# Shaping a nanobody against a clostridial IrrE-like protein

Target, an IrrE N-terminal-like domain-containing protein from Clostridia: MTYIREAEKIANKYNTRNPVEIAKNMDISVVYLPFDELYGMACSLGKYRLIGVNSGLDEPIQRLVIAHELGHFVLHPEGNFFFILNETMFYSKFEYQANMFAIGLCYGEEVARYDYVREIASGKIENLCKIL

Starting nanobody (VHH): QVQLQESGGGLVQAGGSLRLSCAASAAISRAVYVGWYRQAPGKERAAAAAAIASSYTFAADSVKGRFTISRDNAKNTVYLQMNSLKPEDTAVYYCAAVWYRRGPEPYWGQGTQVTVSS

The predicted pose of the binder on its target:
Amino acid sequence: MTYIREAEKIANKYNTRNPVEIAKNMDISVVYLPFDELYGMACSLGKYRLIGVNSGLDEPIQRLVIAHELGHFVLHPEGNFFFILNETMFYSKFEYQANMFAIGLCYGEEVARYDYVREIASGKIENLCKIL
Amino acid sequence: QVQLQESGGGLVQAGGSLRLSCAASAAISRAVYVGWYRQAPGKERAAAAAAIASSYTFAADSVKGRFTISRDNAKNTVYLQMNSLKPEDTAVYYCAAVWYRRGPEPYWGQGTQVTVSS
């Protein structure tokens, strides 16, 4: 899949799967904010690129959220995106792609190819932390 | 359906100031993101300044220190204070806001023209 391959390219380019380190290498600011209903968001302001991540999430979930938002910058460079808590946002091709990018980045291409992983990517991304 | 209406644009001399207003038909206190975007002739729309989660603000390099975004929840209005205006700031300015209960896409105003003369 193209988005899994893009995740592998990013991991290889920066020699890490840690999304916080990747964001630093890409000159993308990561800020932790007290969102009420979002996992996180990605937005651009001129040349500045920013990931906001929900400060109330457990750290492993925050890492997956950061990877998800990186997926938007790599795969969908033109938009502002919001990752809504407690709802399945897989009504958009772009949100599914960002979820699969995050899984490929954090867990590797082999894990991202399993059918059960694709089913989970349609729902709450935090459930992947509990399986692996 | 949310309506955003900009006002306060116009013609101003270089070095001058303008304050743009954006009146919203939905509660700005519940918007997770508010922003001001601008589009100069022949260019793509680009963000100028934004505020996230009620308190975090940022601005593009080209306007940093000159433009300040704010909101007044009681008046349900978002503002852009523009100081030390330059001819390069000439553009149509758009207000944008996101309410996560209404979906992930921003609502946009129709725009207000700002023209900065030399």

The target site combines a largely hydrophobic surface, including L33, F35, M41, L45 and Y48, with a stretch from G79 to I84 and the acidic residues E37 and E87. Numbering is sequential along each chain and follows no antibody scheme. All structures and binding changes here come from computation, not experiment.

Mutations are always in the binder. Each design is compared with the parent sequence, the best one so far.

## The hydrophobic surface and its acidic edge

Q: Binder Y33 rests on target F82, and binder Y100 on target E37, L38 and I84. What does Y33->L/Y100->L do?

A: It is predicted to strengthen binding, and both mutations are kept. Binder L33 only grazes target M41, while L100 meets target L38 and F82. Leucine may fit that nonpolar pair better, though neither mutation is tested alone.

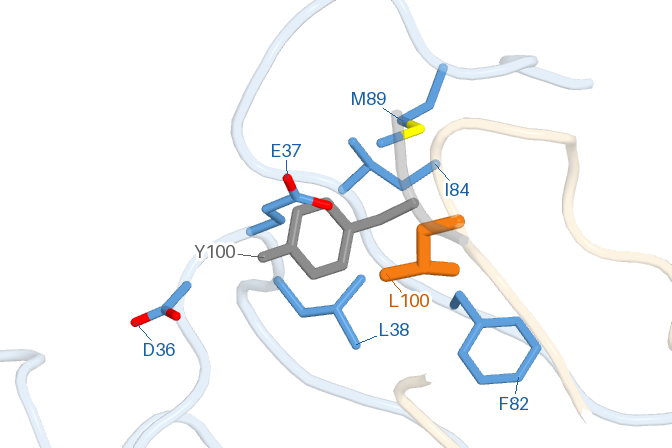
Y100->L near target E37, L38, F82 and I84, with the old side chain gray, the new one orange and the target blue. Only one of the repeated predictions is pictured each time, with dashes for its possible hydrogen bonds; only those that persist from model to model count as bonds in the text.

Q: Binder I52 sits against target L33, F35 and M41. How does I52->F fare?

A: Weaker binding is predicted. The ring keeps target M41 but trades L33 and F35 for L45 and L50, suggesting that it cannot settle where isoleucine does.

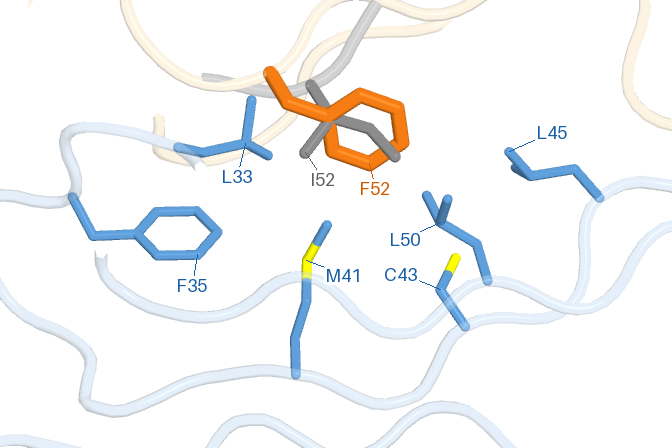
I52->F among target L33, F35, M41, L45 and L50.

Q: Binder A53 touches target L33 and F35, binder F58 target L45 and Y48, and binder L100 target L38 and F82. What follows from A53->L/F58->Y/L100->V?

A: The trio is predicted to strengthen binding and enters the parent sequence. L53 lies on target P34 and F35, Y58 adds a hydrogen bond to the backbone of target L45, and V100 adds target E37. Any of these may help.

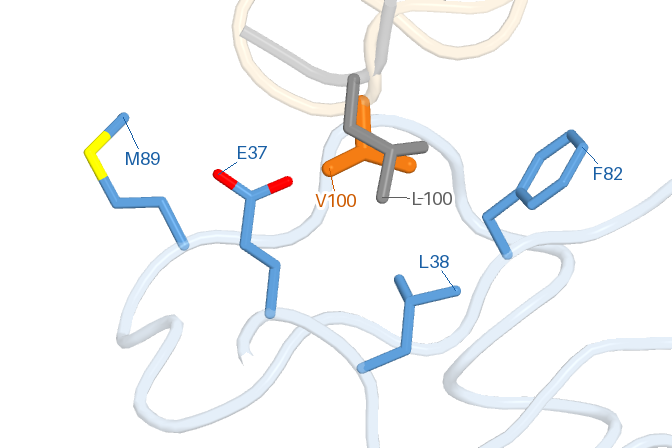
L100->V beside target E37, L38 and F82.

## Around target N80 and F82

Q: Binder R30 forms salt bridges with target D36 and E37, while binder P104 just brushes target F82. What about R30->Y/P104->Y?

A: This pair is predicted to weaken binding. Y104 reaches target F82 and I84, but Y30 finds no stable partner. Losing the charge pairing may cost more than the new packing returns.

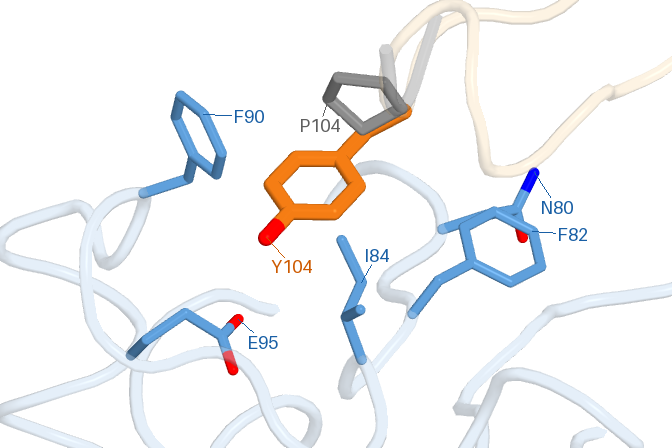
P104->Y near target N80, F82 and I84.

Q: Binder V98 leans on target F82. What is the effect of V98->N?

A: It is predicted to strengthen binding greatly and is carried forward. N98 retains target F82 and both touches and hydrogen-bonds to target N80. Binder L33 also gains target C43 and N80, although Y58 loses its hydrogen bond. A small amide probably suits a spot where a polar group adjoins an aromatic ring.

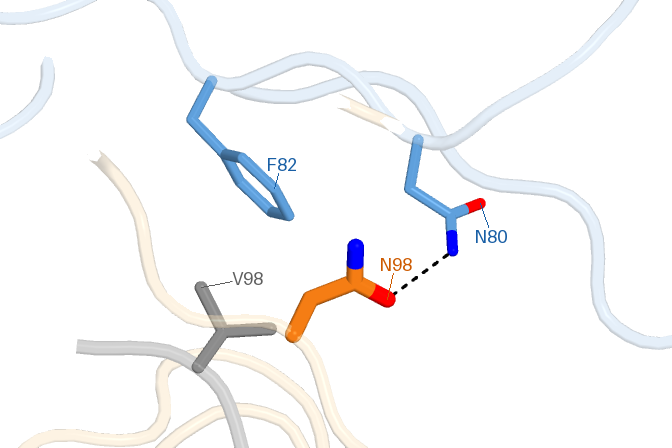
V98->N with target N80 and F82.

## CDR2 and its neighbouring loops

Q: Binder Y58 lies against target L45 and Y48. How does Y58->N compare?

A: Binding is predicted to weaken sharply. N58 keeps only target L45, and the nanobody shifts its position. Asparagine seems too small to replace the ring's broad surface.

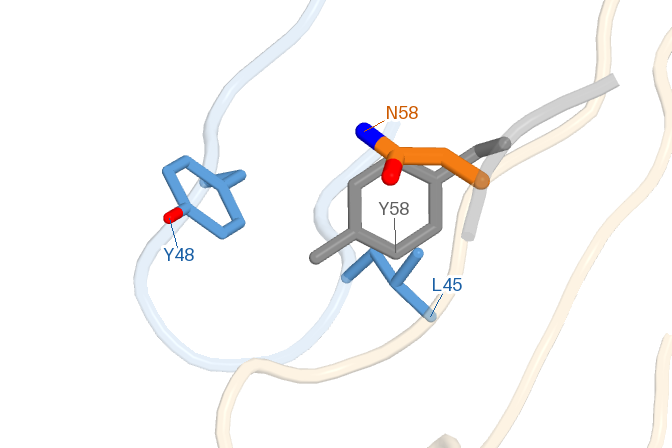
Y58->N beside target L45 and Y48.

Q: Binder L33 contacts target C43 and N80. Binder Y56 touches target V31, L33 and L50 and hydrogen-bonds to Y48. Binder P104 now rests on target G79 and F81, with a backbone hydrogen bond to N80. What does L33->F/Y56->F/P104->G do?

A: It is predicted to weaken binding greatly. F33 turns to target L45, F56 keeps its packing without the hydrogen bond, and G104 only skims the target. Binder N98 also loses target N80. The three missing hydrogen bonds are a plausible cause, but no single mutation can be blamed.

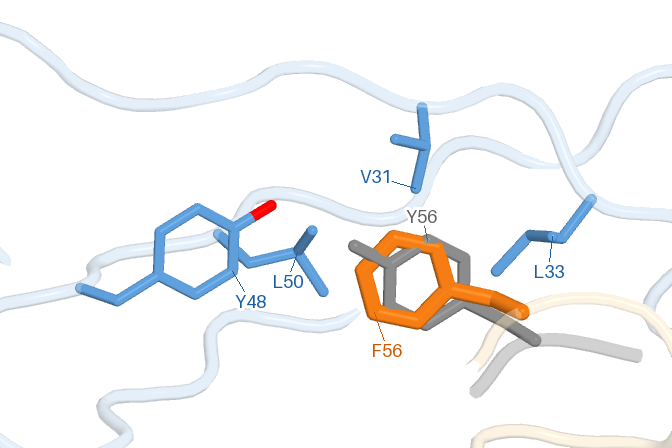
Y56->F among target V31, L33, Y48 and L50.

Q: Binder L53 touches target F35, and binder E105 has no lasting contact. What comes of L53->V/E105->Y?

A: The prediction is weaker binding. V53 moves to target M41 and L50, Y105 meets target G79, and binder L33 loses target N80. The rearranged packing may fit less well overall.

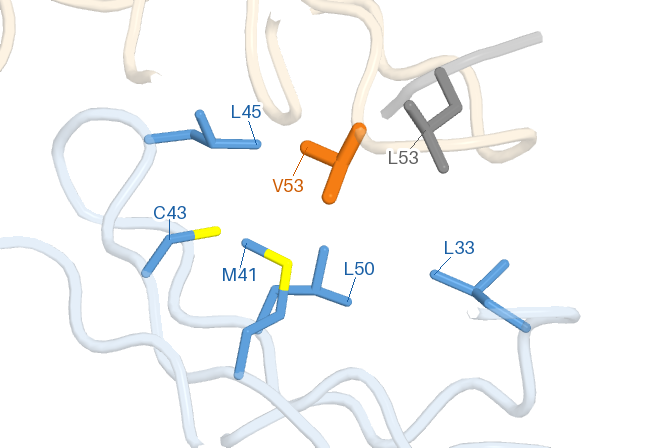
L53->V near target M41 and L50, with the old binder laid onto the new pose.

Q: Binder I52 contacts target L33, F35 and M41, while binder P106 grazes target N80. How does I52->Q/P106->F turn out?

A: A large weakening of binding is predicted. Q52 holds no stable contact, F106 remains peripheral, and the pose changes. Putting a polar amide on a hydrophobic patch is the likelier problem, though it is not tested separately.

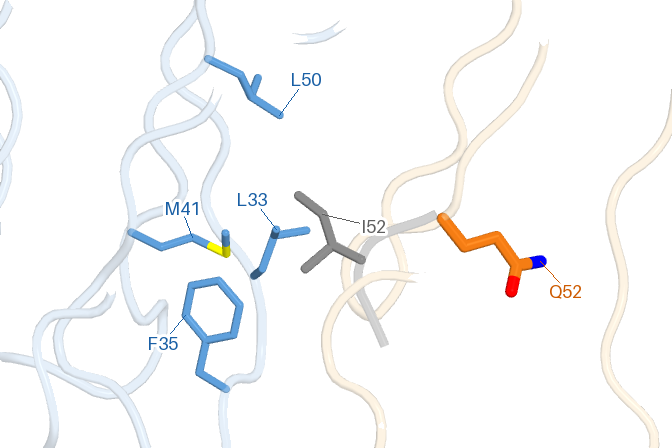
I52->Q near target L33, F35 and M41.

## CDR1 and the central contacts

Q: Binder L33 meets target C43 and N80, and binder Y58 covers target L45 and Y48. What about L33->I/Y58->T?

A: Together they are predicted to weaken binding. I33 touches target M41, C43 and F82 but not N80, and T58 hardly reaches target L45. Removing the ring may again be costly.

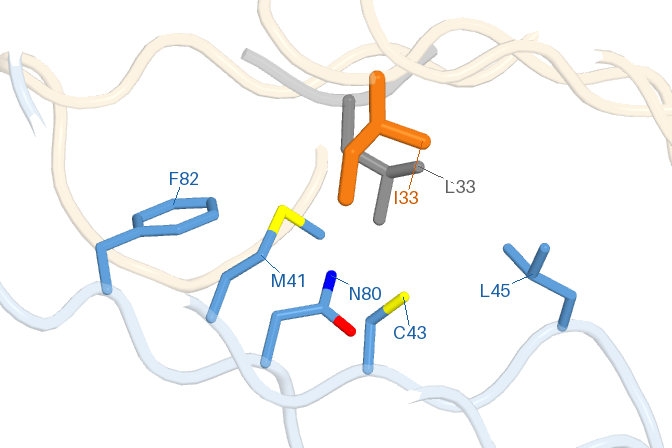
L33->I among target M41, C43, N80 and F82.

Q: Binder R30 now only brushes target E37, binder L33 touches target C43 and N80, and binder N98 bonds to target N80 while resting on F82. What does R30->F/L33->I/N98->Q do?

A: Binding is predicted to weaken. F30 has no regular partner, and I33 moves to target M41 and F82. Q98 still hydrogen-bonds to target N80, but binder P104 no longer does. The longer amide may disturb the local spacing, though the other mutations could contribute.

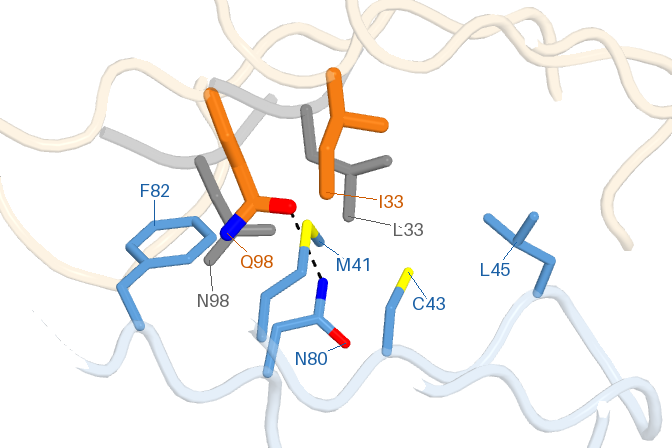
L33->I/N98->Q near target M41, C43, N80 and F82.

## CDR3 and the flanks of CDR2

Q: Binder W99 makes only glancing contact with target F82. What follows from W99->L?

A: The mutation is predicted to weaken binding. L99 is equally marginal, so its own contacts do not explain the result. Binder V100 loses target F82, hinting that tryptophan supports the loop's shape.

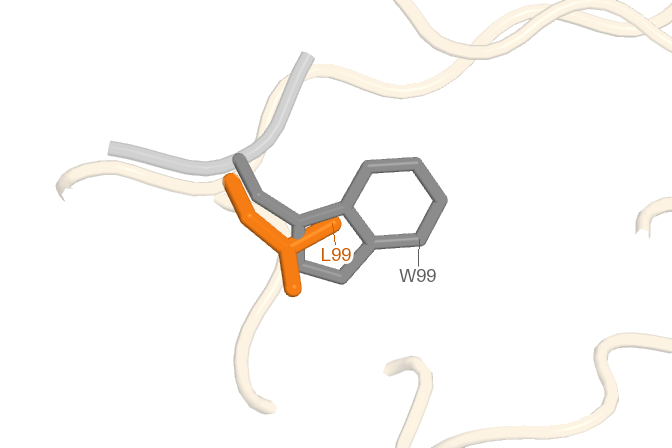
W99->L, with no target residue close enough to be drawn.

Q: Binder E105 has no consistent partner on the target. How does E105->H fare?

A: Predicted binding is essentially unchanged, and the parent sequence stays. H105 touches target E78, a contact that apparently adds little.

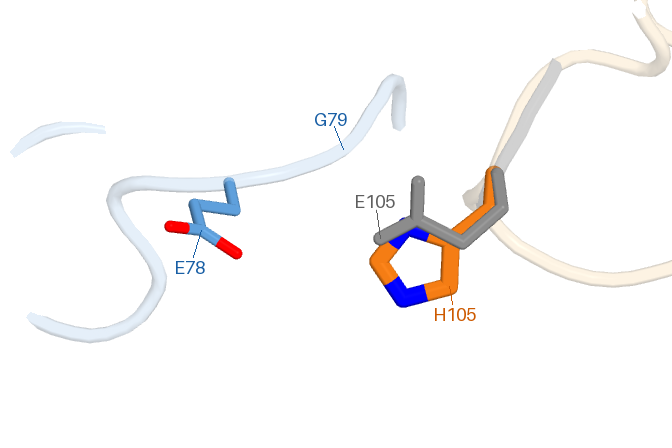
E105->H beside target E78 and G79.

Q: Binder A50 touches target L45, binder S55 target L33 and P34, and binder P104 target G79, N80 and F81. What is the effect of A50->M/S55->M/P104->D?

A: These mutations are predicted to weaken binding substantially. M50 keeps target L45 and M55 keeps target P34, but D104 makes little contact, and positions 98 and 104 both lose their hydrogen bonds to target N80. Proline's rigidity may be what aligns this loop.

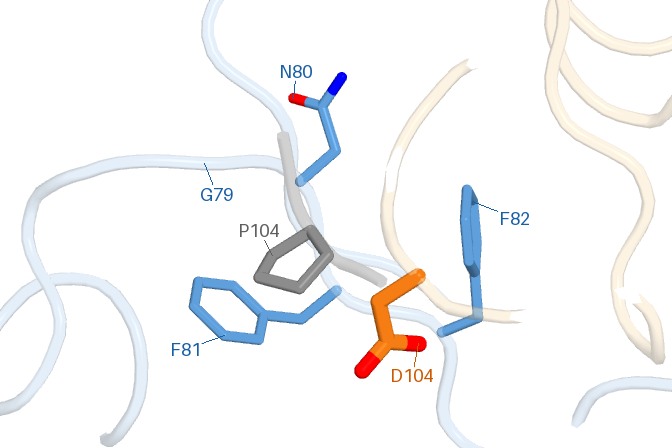
P104->D near target G79, N80, F81 and F82.

Q: Binder S55 sits on target L33 and P34, and binder Y58 on target L45 and Y48. What comes of S55->A/Y58->M?

A: Weaker binding is predicted. A55 scarcely reaches target L33, M58 moves to target C43, and the pose shifts, with binder N98 losing target N80. A flexible hydrophobic chain seems a poor substitute for the ring.

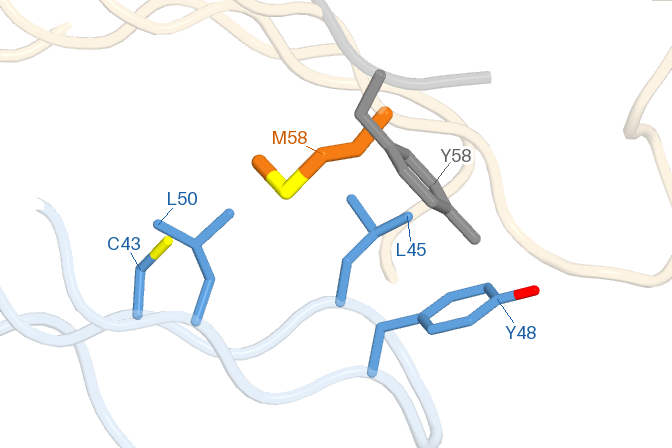
Y58->M among target C43, L45, Y48 and L50.

Q: Binder P104 lies on target G79 and F81 and pairs its backbone with that of target N80. What does P104->S do alone?

A: It is predicted to weaken binding. S104 merely brushes target N80 and F82, without the backbone bond. Serine could in principle form that bond, so proline probably contributes shape as well as packing.

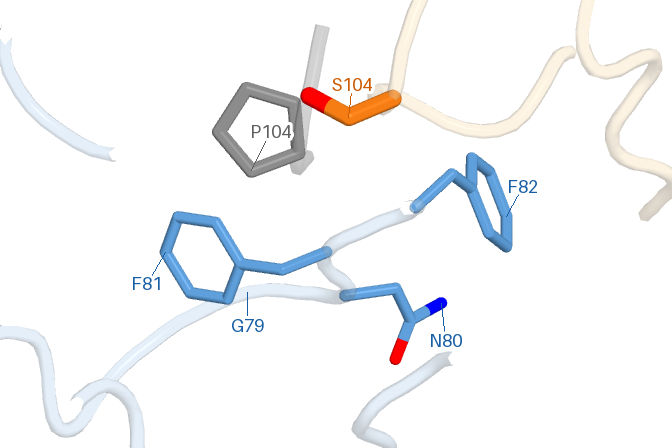
P104->S near target G79, N80, F81 and F82.

## What the target wants

The best design carries Y33->L/A53->L/F58->Y/V98->N/Y100->V. It is predicted to bind far more strongly than the start, with a confidently modelled interface.

Its sequence: QVQLQESGGGLVQAGGSLRLSCAASAAISRAVLVGWYRQAPGKERAAAAAAILSSYTYAADSVKGRFTISRDNAKNTVYLQMNSLKPEDTAVYYCAANWVRRGPEPYWGQGTQVTVSS

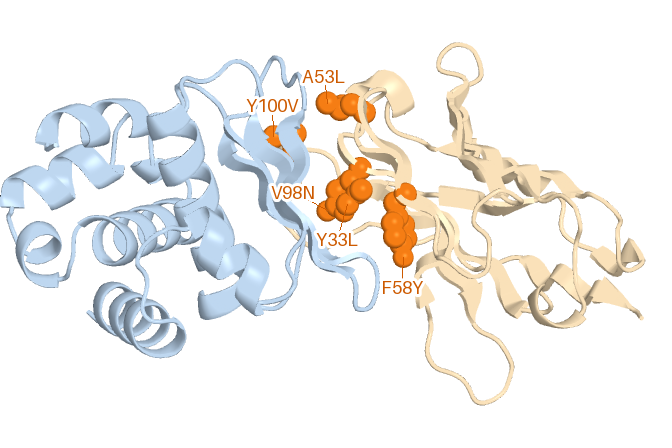
The final complex, with the target pale blue, the binder pale orange and side chains that differ from the start as orange spheres.

In CDR3, the predictions favor engaging target N80 through both the short amide of binder N98 and the backbone of binder P104. Nearby, a compact V100 covers target L38, F82 and I84, and R101 forms a salt bridge with target E87. W99 is worth keeping despite its scant contact. From CDR1, binder L33 rests on target C43 and N80.

In CDR2, they favor aliphatic side chains at 52 and 53 against target F35, and tyrosines at 56 and 58 over target V31, L33, L45, Y48 and L50. Support for positions 33, 53, 56 and 100 comes only from combined mutations.

The predictions argue against a bulky ring or polar amide at 52, removing the ring at 58, and replacing proline at 104. An added contact alone, as at 105, need not improve predicted binding.